# Substitutions in a minibinder against a Bacillus ArpU family transcriptional regulator

The binder covered a mostly helical, lysine-rich surface of an ArpU family transcriptional regulator from Bacillus. It was an 81-residue minibinder that met this surface with helix 1, helix 3 and the following loop.

Target sequence: MGAEQLSLLPAIDEKQVRNALIKELKVYRALKVKEENRKEQEANDATGLFPSLRNQEVLNELKVRQIERALENSLDEIEQDIIRMKYLTSRVVKDLEVCEELGLKKDRYYKLKKQATFNLSTALGII

Starting binder: QVVLTEEEESELMDTMLDELDASGNSLEAMRFIFNYLLTYSPSMAQKFIEFLVEMAEDEGEDDEEDELEAELRAELARAQQ

Predicted structure:
């Protein structure tokens, strides 16, 4: 079903889909930091939230859960490791660095990365 | 027409990608590897083009690489007719 099946359908701009996925993962990273800050404020008796911000907070939490569910349930363990290392770290991580860290040969790595991004994009409704 | 197992194809591709990396991802190496793979197996040449697209994520957009990619796709299409 993976990337080979895409070649049988109307053309999909794989670069555009990948860029959309990367954008969603960057938002996810920011929302996780926001969640940690909120938990820290609650632990220190920080004052409450504005009522109008409560609806956005619920939507943000839904997005975080959706992305985490996709990461945990739509990817094999090695695919998950690739995505977390490549896209969910605070620094730019290059493909060859991920290959070395995970002990993957280049052909295998690029095949797994393509499968992982396809599965994530499908689970998140980007494609 | 040489028929390779999936493992043999993967080993060949690893060798070609290692050669590309050793060249510093030069345009000359890209063209050489593509032509080698094309005379050997058109499907392997297509896979190599796909890897060039994936590798561009780390390198950013480059007009010369984009022009080469288009040239290689056209050459592949002609070879498959």
């Amino acid at each position: 079903m993976g990337a080979e099946q895409l070649s049988l359908l109307p053309a999909i701009d794989e670069k555009q889909v990948r860029n959309a996925l990367i954008k969603e993962l960057k938002v996810y990273r920011a929302l996780k930091v926001k969640e940690e800050n909120r938990k820290e404020q609650e632990a220190n008796d920080a004052t409450g939230l504005f009522p109008s911000l409560r609806n956005q907070e619920v939507l943000n939490e839904l997005k975080v859960r959706q992305i985490e569910r996709a990461l945990e349930n739509s990817l094999d363990e090695i695919e998950q490791d690739i995505i977390r290392m490549k896209y969910l770290t605070s620094r730019v991580v290059k493909d060859l660095e991920v290959c070395e860290e995970l002990g993957l040969k280049k052909d295998r790595y690029y095949k797994l990365k393509k499968q992982a991004t396809f599965n994530l994009s499908t689970a998140l409704g980007i494609i | 027409q040489v028929v390779l197992t999936e493992e043999e194809e993967s080993e060949l591709m690893d060798t070609m990608l290692d050669e590309l990396d050793a060249s510093g991802n030069s345009l000359e190496a890209m063209r050489f590897i593509f032509n080698y793979l094309l005379t050997y197996s058109p499907s392997m040449a297509q896979k190599f083009i796909e890897f060039l697209v994936e590798m561009a994520e780390d390198e950013g957009e480059d007009d010369e690489e984009d022009e080469l990619e288009a040239e290689l796709r056209a050459e592949l299409a002609r070879a498959q007719q």

Structures and outcomes alike were computed, so a model's assessment of the interface, not an assay, decided each result. Each candidate was built from and compared with the template, the best design up to that point. All substitutions were in the binder.

## Candidate 1: E50D and E57F

In helix 3, E50 formed a salt bridge with target K114, while E57 bridged to target R18 and K113 and hydrogen-bonded to Y87. Here the pair sharply lowered predicted binding and was dropped. D50 kept its bridge, but F57 found no stable partner and the binder shifted. Losing the polar network at 57 was a plausible cause, though neither substitution was tested alone.

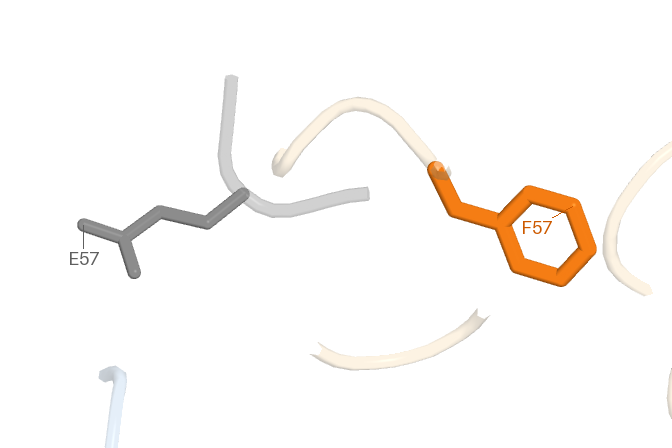
E57F is shown with the old binder laid onto the new pose, the old side chain gray and the new orange; target residues, blue in close-ups, are too distant to appear. Dashes in these pictures mark polar contacts in a single prediction; the text goes by what most predictions agree on, which may be fewer bonds.

## Candidate 2: D58E

Loop residue D58 paired with target K86, lay against K94 and D95, and hydrogen-bonded to the D95 backbone. Predicted binding of the D58E variant showed a loss relative to the template. Glutamate kept nearly all these contacts, so they did not readily explain the result.

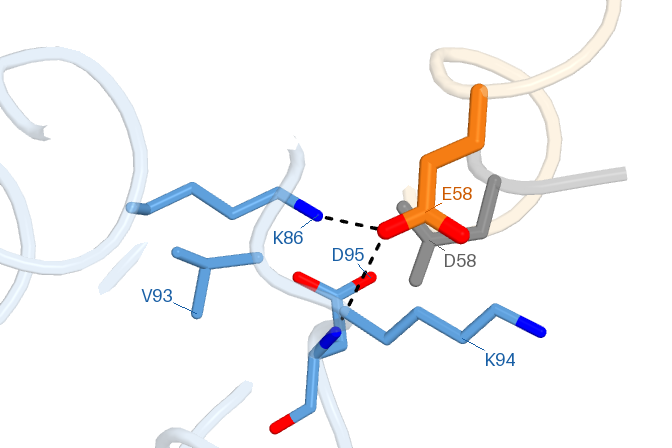
D58E is shown with target K86, V93, K94 and D95.

## Candidate 3: E54F and D58S

E54, in helix 3, bridged to target R18 and K113 and rested on Y110, while D58 paired with target K86. With both substitutions made, predicted binding went far down. The binder could not be placed reliably, perhaps because it had lost acidic groups facing a basic surface.

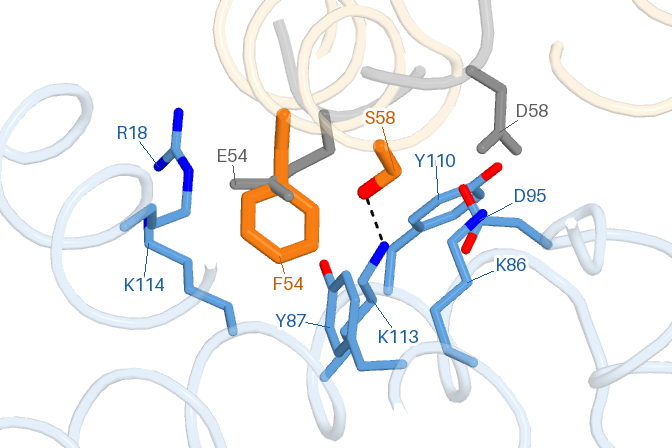
E54F and D58S are shown with target R18, K86, Y87, D95, Y110, K113 and K114.

## Candidate 4: D21L and D58T

D21, in helix 1, formed a salt bridge with target K106, as D58 did with target K86. This variant was predicted to be a much weaker binder than the template. Its position on the target was uncertain. Removing charge from separate parts of the interface may have left too little to orient it.

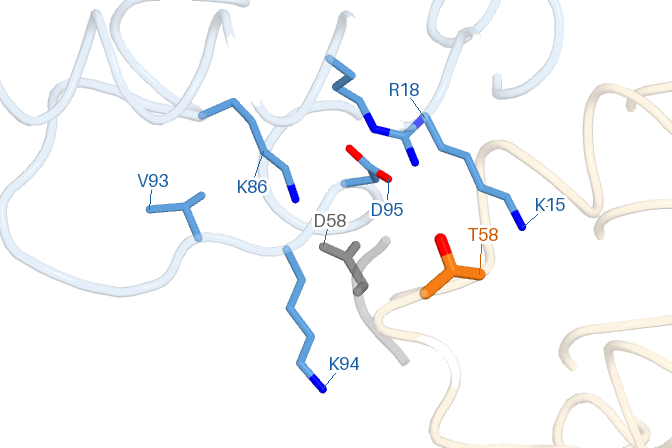
D58T, laid onto the earlier design's pose, is shown with target K15, R18, K86, K94 and D95.

## Candidate 5: D14N and D18M

In helix 1, D14 touched target K105 and hydrogen-bonded to the backbone of K106 and D107, while D18 paired with target K106. Here the substitutions greatly lowered modelled binding. N14 kept only the K105 contact, and M18 hardly reached K106. The lost polar bonds probably mattered, but this pair alone could not show which substitution was responsible.

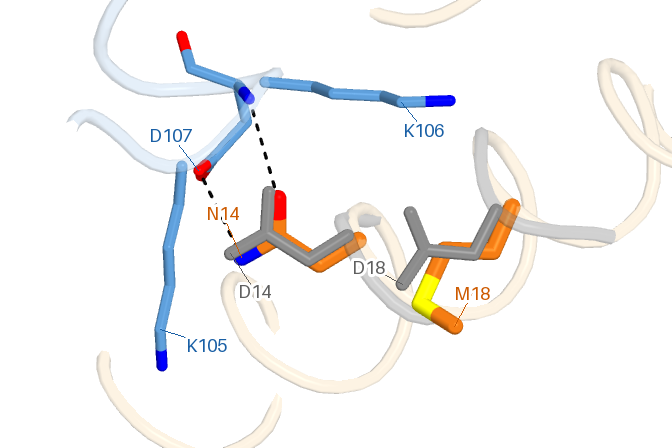
D14N and D18M are shown with target K105, K106 and D107.

## Candidate 6: D18E

D18E lengthened the helix 1 side chain that bridged to target K106 without changing its charge. When binding was computed, the result was a loss relative to the template. E18 only grazed K106, although binder K47 gained a salt bridge to target D107. Charge alone seemed insufficient at 18, where aspartate's shorter reach apparently suited the lysine.

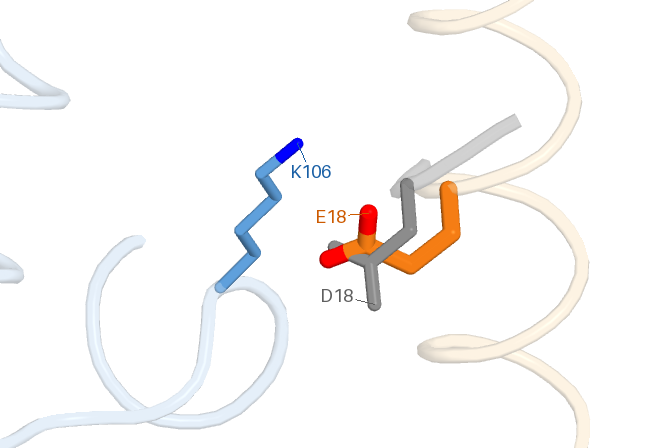
D18E is shown with target K106.

## Candidate 7: E57H

E57 lay against target R18 and Y87, with polar bonds to both and to K113. With histidine in its place, predicted binding went down. H57 rested on target K15 and R18 without those bonds, and binder D21 lost its bridge to target K106. The new packing apparently did not repay these losses.

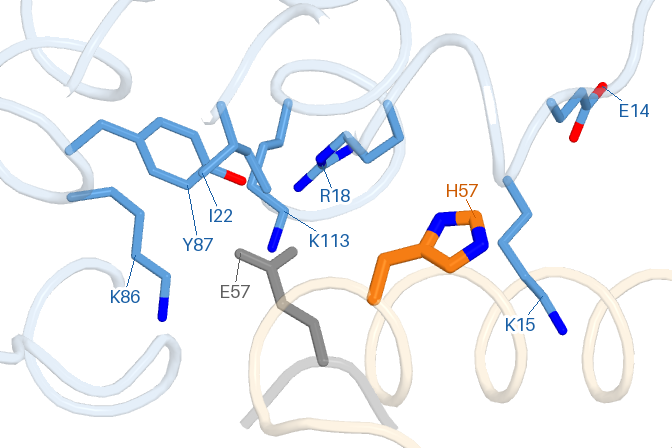
E57H is shown with target E14, K15, R18, Y87 and K113.

## Candidate 8: D14N and E54F

D14 held the target backbone at K106 and D107, while E54 bridged to target R18 and K113 near the like-charged E14. This variant was predicted to bind about as well as the template, which was retained.

N14 kept the backbone bonds and added a hydrogen bond to target D107. F54 lay against target R18, K113, K114 and T117, while binder E57 lost its bridge to R18. New packing and hydrogen bonding may have balanced the lost charge pairing.

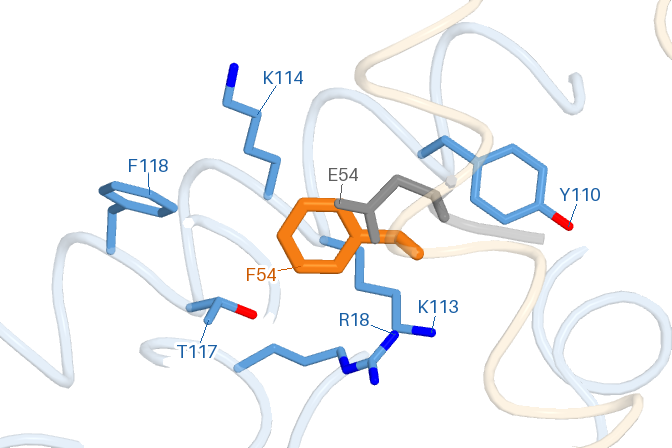
E54F is shown with target R18, Y110, K113, K114, T117 and F118.

## Candidate 9: D21L and E57R

D21 paired with target K106, and E57 with target R18 and K113. Here the substitutions lowered predicted binding steeply, leaving no dependable model of the complex. Arginine probably met repulsion in this basic patch, and leucine could not form a salt bridge, but their effects were not separated.

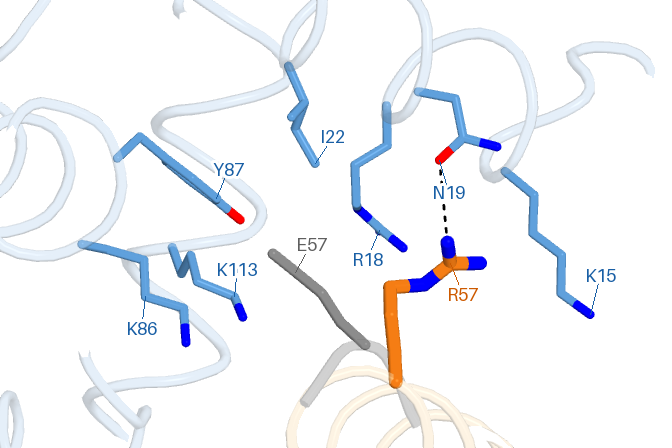
E57R is shown with target K15, R18, K86, Y87 and K113.

## Candidate 10: L17W and E69Y

L17, in helix 1, leaned on target K106, whereas E69, in helix 4, had no lasting target contact. Computed binding for this pair showed a loss against the template. W17 still touched K106 and Y69 gained no partner, but binder D14 and D18 lost their bonds to K106, and E50 its bridge to target K114. The bulky indole may have disturbed its neighbours.

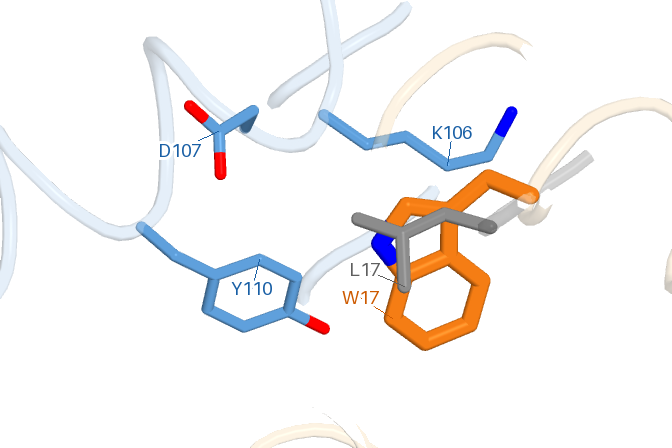
L17W is shown with target K106, D107 and Y110.

## Candidate 11: D14N

D14 touched target K105 and bonded to the backbone of K106 and D107. With D14N made alone, predicted binding went up, and this became the template.

N14 preserved the backbone bonds and added packing and a hydrogen bond to target D107. Binder L17 also reached D107, and F51 reached target K111. A neutral amide probably suited the acidic D107 better than another carboxylate did. In hindsight, this implicated D18M in candidate 5 and suggested that E54F had cancelled a gain in candidate 8.

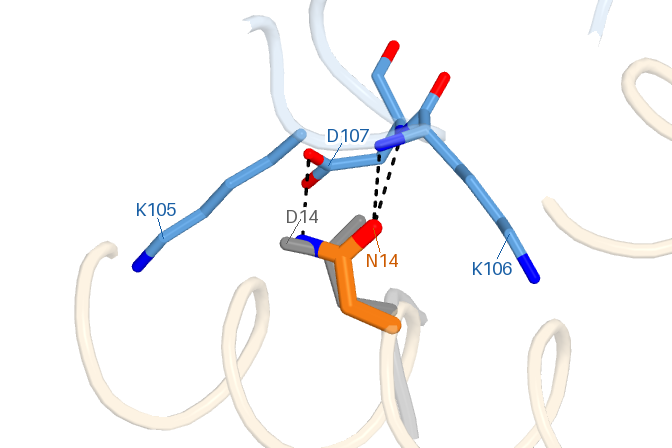
D14N is shown with target K105, K106 and D107.

## Candidate 12: E54Q

In the new template, E54 bridged to target R18, touched Y110 and K114, and sat near E14. The E54Q variant was predicted to be about equally effective and was not adopted. Q54 kept the packing and hydrogen-bonded to the Y110 backbone. That bond and reduced repulsion from E14 may have offset the missing salt bridge.

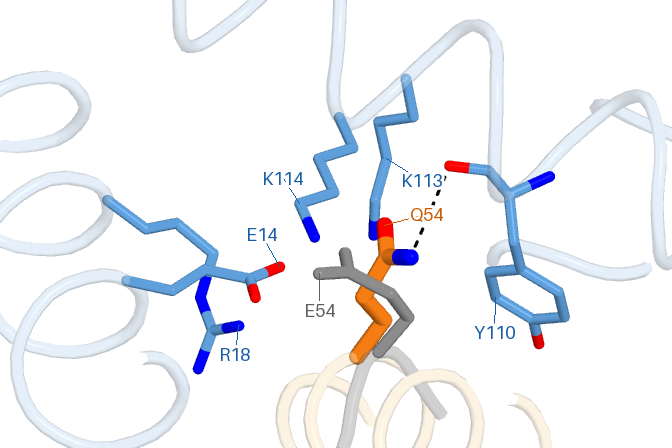
E54Q is shown with target E14, R18, Y110, K113 and K114.

## Candidate 13: D21E and E54D

D21 touched target L96 and paired with K106, while E54 paired with target R18. Here the substitutions kept predicted binding roughly steady, and the template stood. E21 retained its contacts and added packing against K106, while D54 stayed on target Y110 and bridged to K114 instead. Flexible lysines probably accommodated the altered lengths.

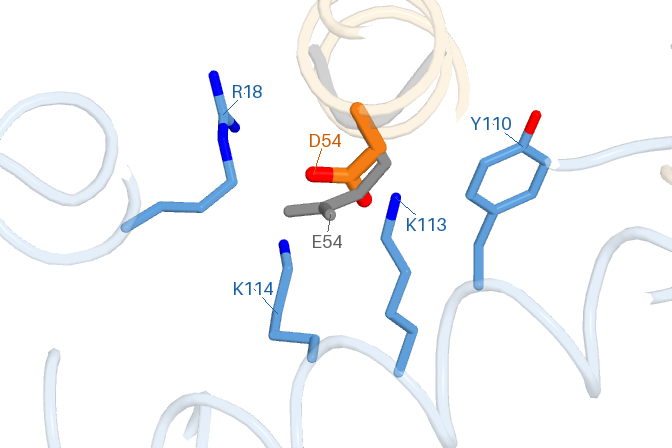
E54D is shown with target R18, Y110, K113 and K114.

## Candidate 14: S10H and D58Y

S10, in helix 1, hydrogen-bonded to target D107, and D58 engaged target K86, K94 and D95. Modelled binding for the pair came out below that of the template. H10 kept its bond and also touched target K105, but Y58 made no persistent contact. Losing the loop's aspartate seemed the likelier cause, although it was not isolated.

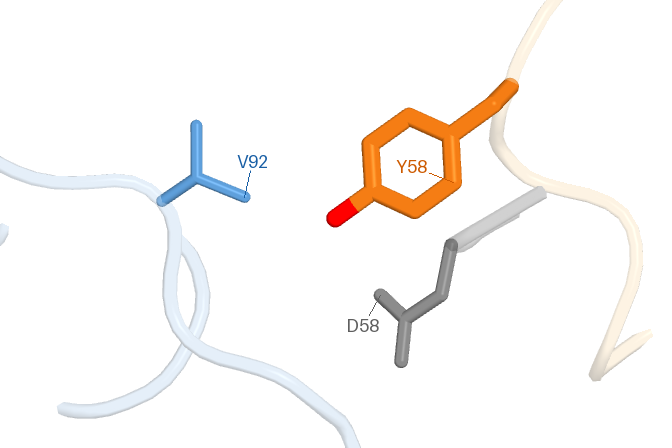
D58Y is shown with target V92, with the old binder laid onto the new pose.

## Candidate 15: F51I and E69I

F51, in helix 3, lay against target D107, Y110 and K111, while E69 had no stable target partner. With both changed to isoleucine, predicted binding went up, and both were carried forward.

I51 kept D107 and Y110, and I69 remained unengaged. Binder M13 regained contact with target D107, while E54 settled against target K113 and was no longer close to E14. A smaller side chain at 51 may have let the helices seat better, but a contribution from E69I could not be excluded.

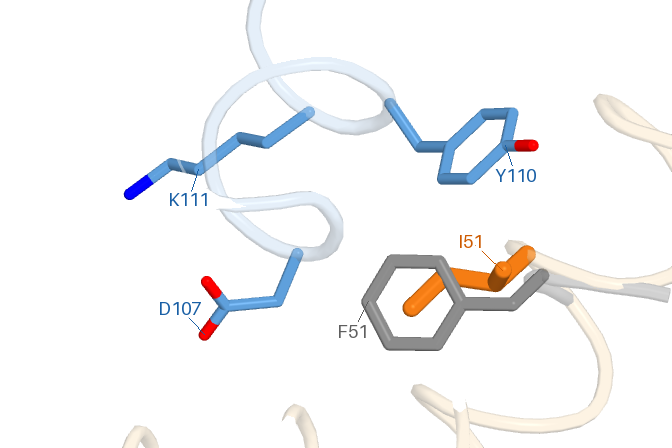
F51I is shown with target D107, Y110 and K111.

## Candidate 16: D21E

In this template, D21 formed a salt bridge with target K106. The D21E variant was predicted to be a comparable binder and was not kept. E21 preserved the bridge and added packing on target L96 and K106, suggesting that charge mattered more than length at this position.

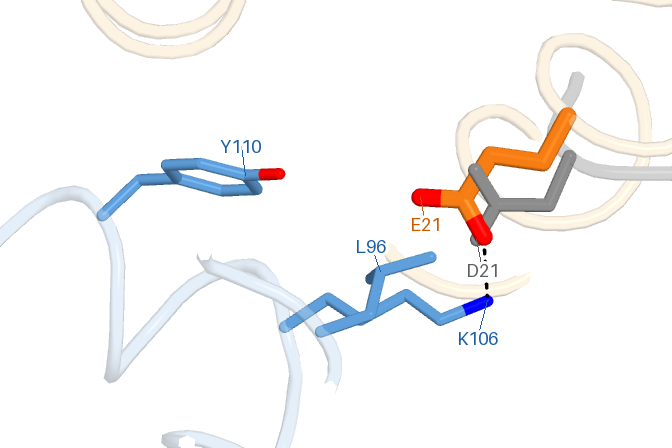
D21E is shown with target L96, K106 and Y110.

## Candidate 17: E57M and E61D

E57 bonded to target R18, K113 and Y87, and loop residue E61 paired with target K15. Here the substitutions raised predicted binding, and both were kept.

M57 lay along target E14, K15 and R18, and D61 kept the K15 bridge. Binder D58 left target K94 and took up R18 and Y87. Flexible methionine may have supplied packing while D58 inherited the polar role, a handover not seen with phenylalanine or histidine at 57. The shorter D61 could also have helped rearrange the loop, so the gain belonged to the pair.

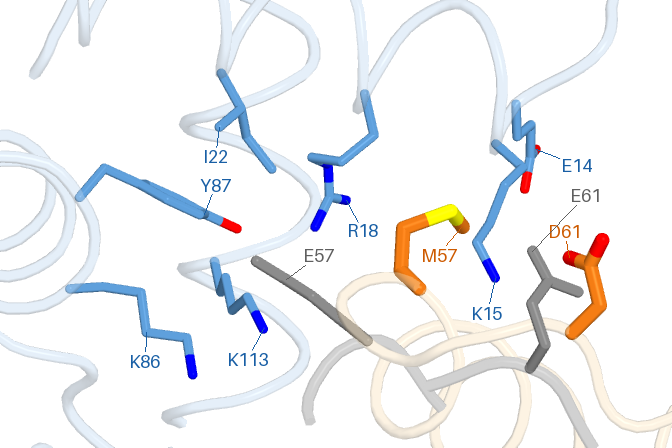
E57M and E61D are shown with target E14, K15, R18, K86, Y87 and K113.

## The design with D14N, F51I, E57M, E61D and E69I

Candidate 17 was the best overall, with a confidently modelled interface and far better predicted binding than the starting design.

Final binder: QVVLTEEEESELMNTMLDELDASGNSLEAMRFIFNYLLTYSPSMAQKFIEILVEMAMDEGDDDEEDELIAELRAELARAQQ

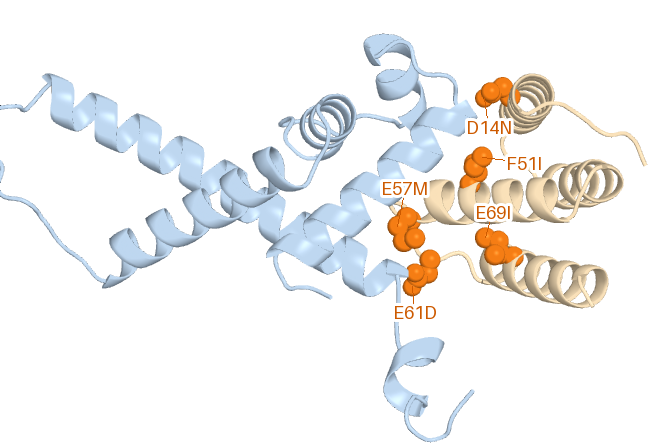
The whole final complex is shown with the target pale blue, the binder pale orange and the side chains that differ from the start as orange spheres.

## What the predictions favored

On helix 1, the predictions favored acids around target K106: aspartate specifically at 18, and either aspartate or glutamate at 21. Target D107 was well served by neutral hydrogen-bonding partners, S10 and especially N14, with L17 packed alongside.

On helix 3, the best design set isoleucine at 51 against target Y110 and methionine at 57 against target K15 and R18, though each arrived with a second substitution. Position 54 tolerated glutamine, or aspartate alongside D21E. In the loop, the predictions favored aspartate at 58, which finally engaged target R18, K86, Y87 and K113, with D61 pairing with target K15.

The changes to avoid were replacing D18 or D58, even with glutamate, and placing histidine at 57. On the less direct evidence of paired substitutions, the predictions also disfavored tryptophan at 17, leucine at 21, phenylalanine at 54, and phenylalanine or arginine at 57.